Side-chain preferences of a nanobody designed against a bacterial peroxiredoxin

The target was a bacterial thioredoxin-dependent peroxiredoxin, an enzyme that reduces peroxides. The site comprised a helical stretch and nearby loops, where charged and hydrophobic side chains lay together.

Target sequence: MPATTLVDGEGKTIELREKIGRPLVVYFYPKDDTFGCTKEACTFRDHYEDFLGAGADVIGVSRDDAESHAKFKAQNRLPFMLLTDPGGKVANAWNVKGPLGLPGRVTFVFDKAGVLRHKFESAIRFGKHVEEALEMVKKLARG

Starting nanobody sequence: DVQLQASGGGSVQAGGSLRLSCVASQNNLNFQFMGWYRQVPGSQRERVALIVNEFILYAGSVEGRFTISRDNAKNSIYLQMNNLKPEDSAVYYCRAFSRSNYWGQGTQVTVSS

Residues were numbered sequentially along each chain, without an antibody numbering scheme. On the target, the helical stretch spanned Arg45 to Gly53, and one loop carried Arg77, Leu78 and Pro79. The nanobody met this surface with all three complementarity-determining regions (CDRs) and its framework, whose Arg47 and Glu63 formed salt bridges with target Glu49 and Arg77, respectively.

Every structure and outcome was computed, and none came from an assay. Each candidate was made from, and compared with, the best design so far, termed the parent sequence.

1. For binding to the target, N53D was predicted to be harmful. Binder Asn53 in CDR2 had hydrogen-bonded to the backbone of target Pro79, and the variant could not be placed reliably. Proline's backbone offers only an acceptor, so the likely cause was that aspartate, unlike asparagine, could not donate a hydrogen bond.

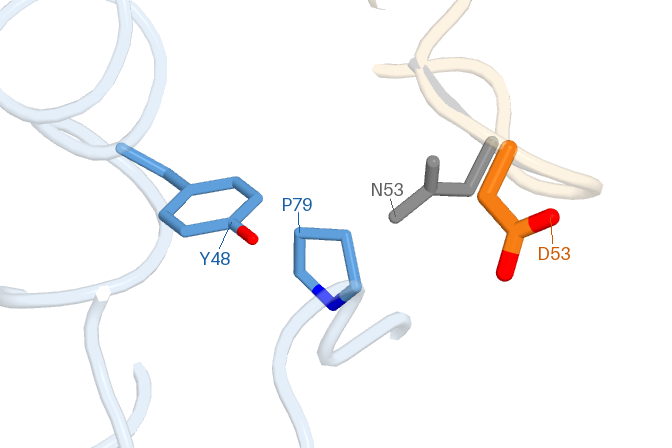
N53D beside target Tyr48 and Pro79, with the old side chain in gray, the new one in orange and target residues in blue. In every panel, a dashed line is a polar contact in that particular model; a bond that most other predictions lack is treated as absent in the text.

2. The F55W variant was modelled to engage the target less strongly than the parent sequence did. Binder Phe55 in CDR2 had rested against target Arg77, Leu78 and Pro79. No dependable complex emerged with tryptophan, whose larger ring may have crowded this loop.

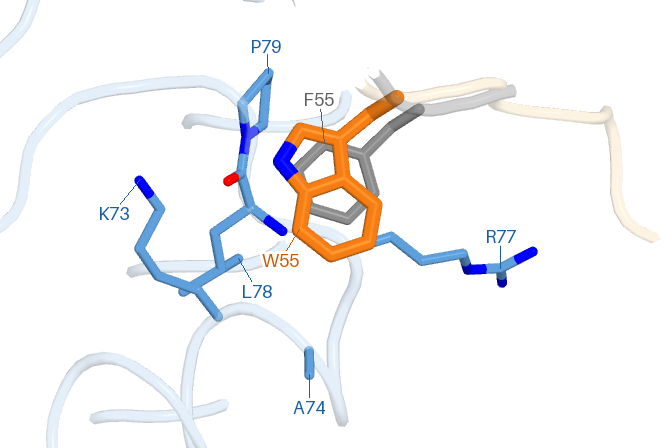
F55W with target Arg77, Leu78 and Pro79.

3. The R95K variant's predicted affinity sank far below that of the parent sequence. Binder Arg95 in CDR3 had only grazed target Glu49, yet lysine left the binder's placement uncertain despite preserving the charge. So marginal a contact did not explain the loss.

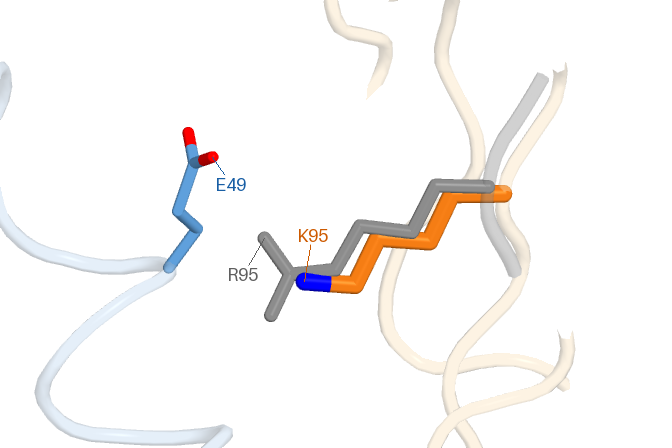
R95K beside target Glu49.

4. Applied to this binder, F33Y was predicted to be highly detrimental to binding. Binder Phe33 in CDR1 had lain against target Glu49 and Leu52, and tyrosine gave no trustworthy arrangement. Its added hydroxyl perhaps found neither room nor a hydrogen-bonding partner against the helix.

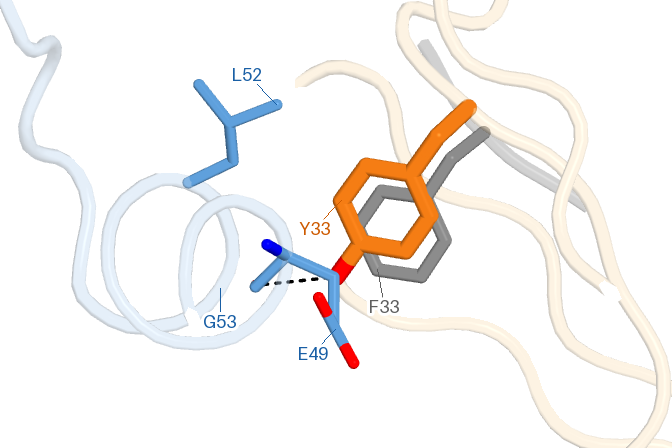
F33Y with target Glu49, Leu52 and Gly53.

5. Computed binding after F33M was greatly reduced. The packing of binder Phe33 against target Glu49 and Leu52 gave way to an ill-defined interface. Methionine is nonpolar but flexible, which suggested that hydrophobicity alone could not replace a flat, rigid ring.

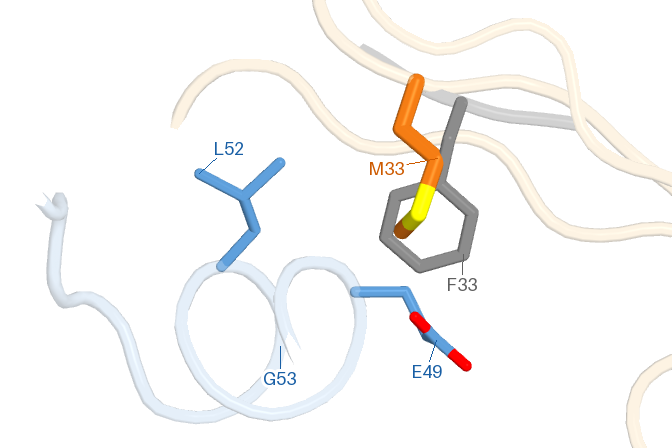
F33M with target Glu49, Leu52 and Gly53.

6. F33L represented a large predicted regression from the parent sequence. The variant had no convincing fit to the target. Leucine, shorter and branched, presumably could not reproduce the broad face that binder Phe33 had presented to target Glu49 and Leu52.

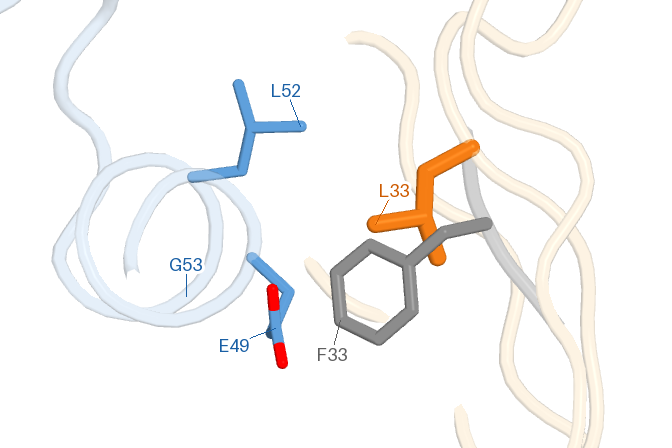
F33L with target Glu49, Leu52 and Gly53.

7. For modelled binding, Q32Y was very harmful. Binder Gln32 in CDR1 had only brushed target Arg22 and Leu52, and with tyrosine the binding geometry became uncertain. The ring may have been too bulky here, but the contacts did not establish a cause.

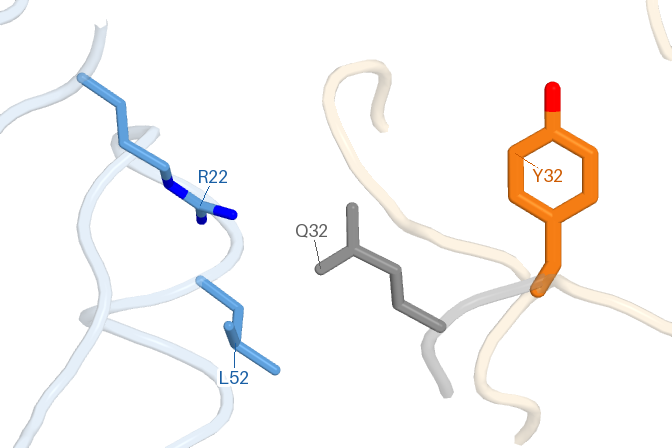
Q32Y superimposed on the parent's pose, with target Arg22 and Leu52.

8. The V52W variant was predicted to engage the target far less strongly than the parent sequence did. Binder Val52 in CDR2 had nestled against target Tyr48 and Pro79, where helix and loop met. Tryptophan yielded no reliable complex, probably because it exceeded the available space.

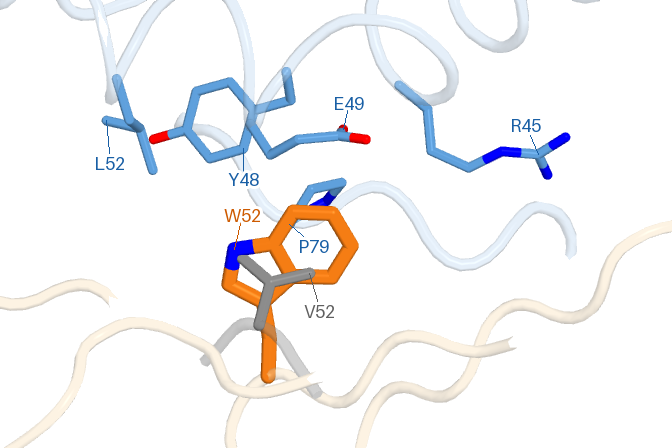
V52W with target Tyr48, Glu49, Leu52 and Pro79.

9. The F55L variant's expected affinity stayed about level with the parent sequence. Like phenylalanine, binder Leu55 contacted target Arg77, Leu78 and Pro79, so an aromatic ring appeared dispensable. Binder Asn53 gained a hydrogen bond to target Tyr48, while binder Glu63 lost its salt bridge with target Arg77, changes that may have offset each other. The substitution was not retained.

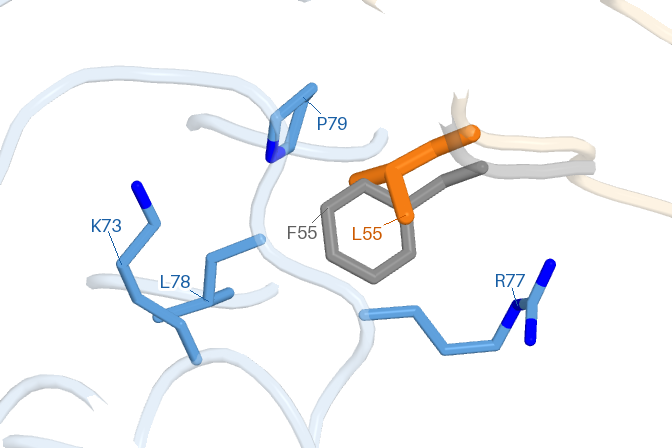
F55L with target Arg77, Leu78 and Pro79.

10. R95N was predicted to be severely detrimental to binding. Binder Arg95 had made only glancing contact with target Glu49, and the shorter, neutral asparagine left no well-defined complex. Since lysine had also fared badly, arginine's reach or guanidinium group seemed important, although that contact did not show why.

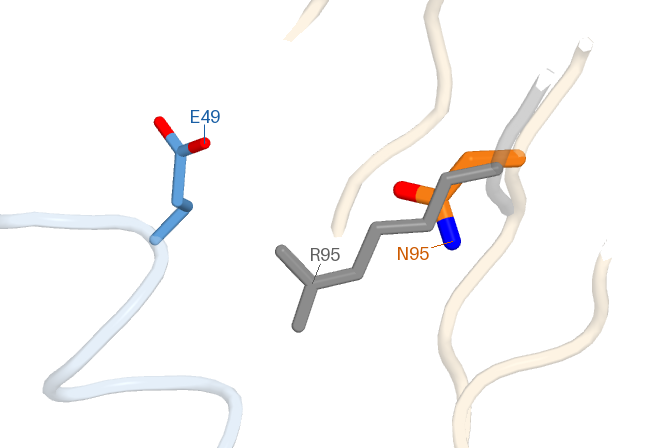
R95N beside target Glu49.

11. Modelled binding after L57D was sharply reduced. Binder Leu57 in CDR2 had leaned against target Arg45 and Arg77, and aspartate produced no credible placement despite its complementary charge. These arginines probably served here as a packing surface, which a short, strongly hydrated carboxylate would cover poorly.

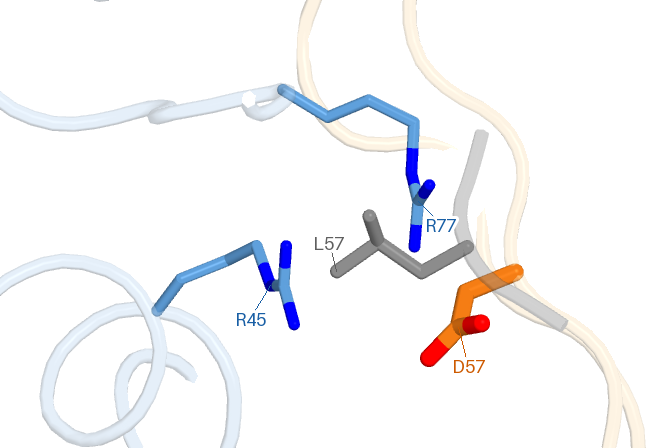
L57D with target Arg45 and Arg77.

12. F33Q marked a steep predicted regression, and the starting design remained the parent sequence. Without binder Phe33 against target Glu49 and Leu52, the complex was again poorly defined. The polar amide thus joined tyrosine, methionine and leucine in suggesting a need for both the shape and the nonpolar character of phenylalanine.

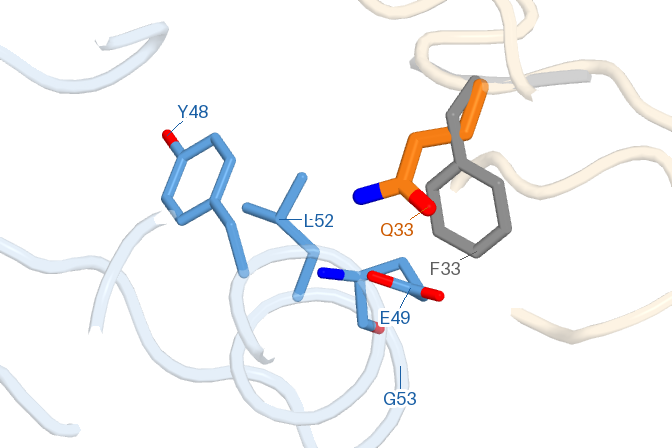
F33Q superimposed on the parent's pose, with target Tyr48, Glu49, Leu52 and Gly53.

13. For binding to the target, F55V was predicted to be beneficial. Binder Val55 kept phenylalanine's contacts with target Arg77 and Pro79 but gave up Leu78. As with leucine, binder Asn53 gained a hydrogen bond to target Tyr48, but this time the salt bridge from binder Glu63 survived. A compact side chain may have let CDR2 satisfy both interactions. F55V entered the parent sequence.

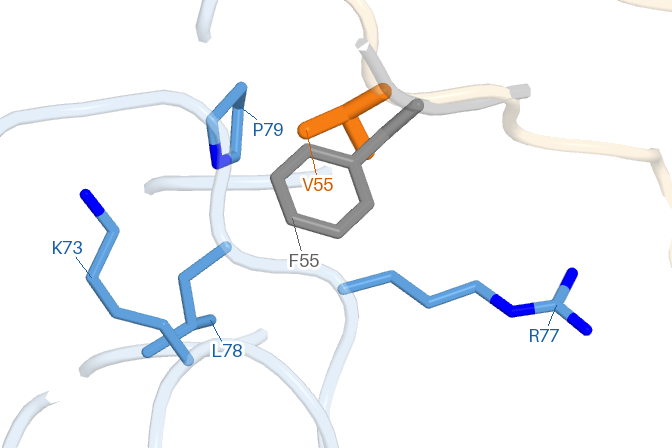
F55V with target Arg77, Leu78 and Pro79.

14. The V52I variant was computed to engage the target about as strongly as the new parent sequence did. Binder Ile52 preserved valine's contacts with target Tyr48 and Pro79 and also reached Glu49 and Leu52. The position apparently tolerated slight enlargement without profiting from it, and valine was kept.

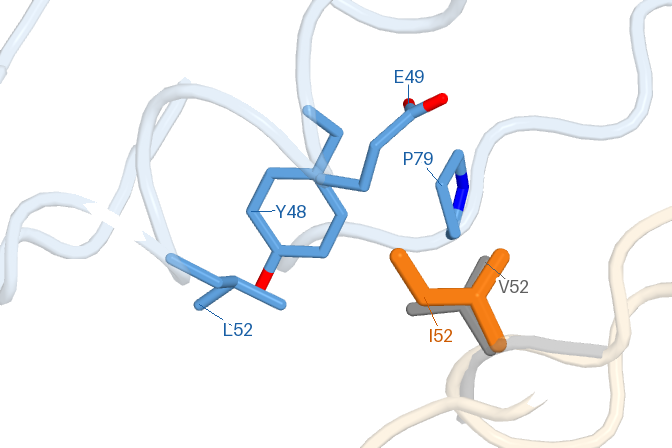
V52I with target Tyr48, Glu49, Leu52 and Pro79.

15. The F97G variant's predicted affinity rose above that of the parent sequence. Binder Phe97 in CDR3 had covered target Leu52 and Gly53, whereas glycine made no persistent contact. However, binder Gln32 now packed against target Leu52, binder Phe33 reached target Gly53, and binder Arg95 formed a salt bridge with target Asp50. Removing the ring plausibly let these neighbours settle onto the helix. F97G was carried forward.

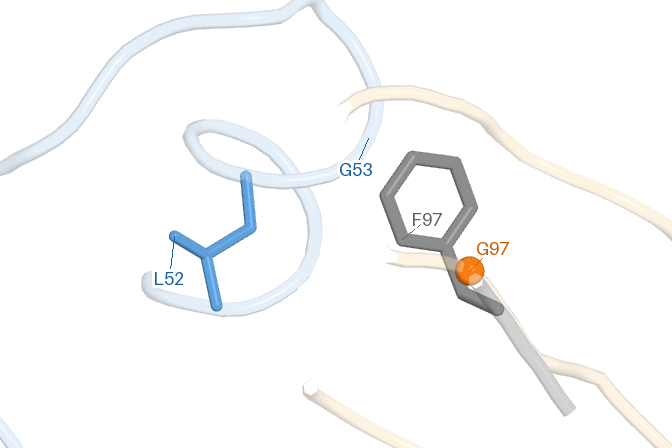
F97G with target Leu52 and Gly53.

16. Applied to this parent sequence, R99W was predicted to be beneficial for binding. Binder Arg99 in CDR3 had lain against target Arg22, bringing like charges together. Tryptophan kept that contact and spread across target Leu52, Gly55, Ala56 and Asp57, while binder Ser100 gained a backbone-to-backbone hydrogen bond with target Leu52. Relief of repulsion and broader packing probably both contributed, and R99W was retained.

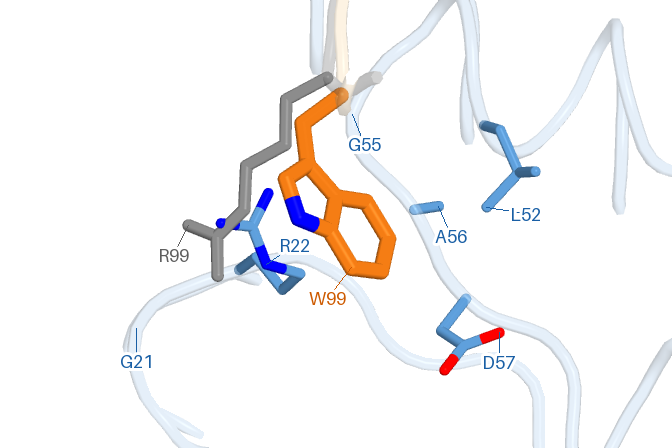
R99W with target Arg22, Leu52, Gly55, Ala56 and Asp57.

The best design overall was F55V+F97G+R99W, which had a confidently modelled interface and was predicted to bind far better than the starting nanobody.

Final sequence: DVQLQASGGGSVQAGGSLRLSCVASQNNLNFQFMGWYRQVPGSQRERVALIVNEVILYAGSVEGRFTISRDNAKNSIYLQMNNLKPEDSAVYYCRAGSWSNYWGQGTQVTVSS

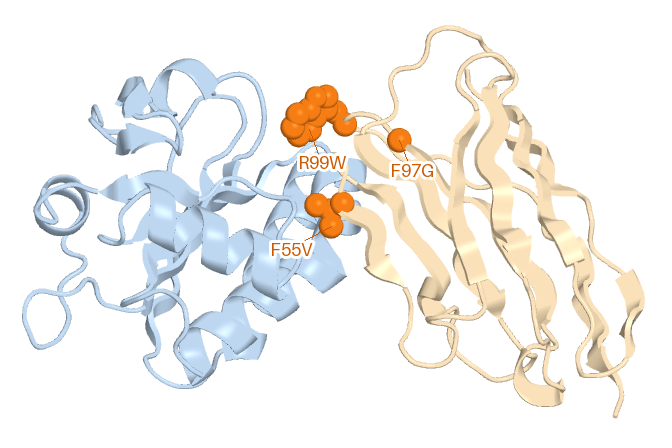
The final complex, with the target in pale blue, the binder in pale orange and the substituted side chains as orange spheres.

Taken together, the predictions favored nonpolar packing flanked by matched polar groups. Against the target helix, they favored phenylalanine at binder position 33, valine or isoleucine at 52, and glycine at 97, which apparently made room for its neighbours. Along the target's Arg77 to Pro79 loop, they favored a hydrogen-bond donor at binder position 53, compact valine at 55 and leucine at 57. Beside target Arg22, a broad, uncharged ring at binder position 99 was preferred to a positive charge.

The favored design also paired binder Arg95 with target Asp50. Its framework, which was never varied, matched binder Arg47 with target Asp46 and Glu49, binder Tyr37 with target Glu49, and binder Glu63 with target Arg77. On the binder, the predictions argued against tyrosine at 32, tryptophan at 52 or 55, aspartate at 53 or 57, and even conservative replacement of Phe33 or Arg95.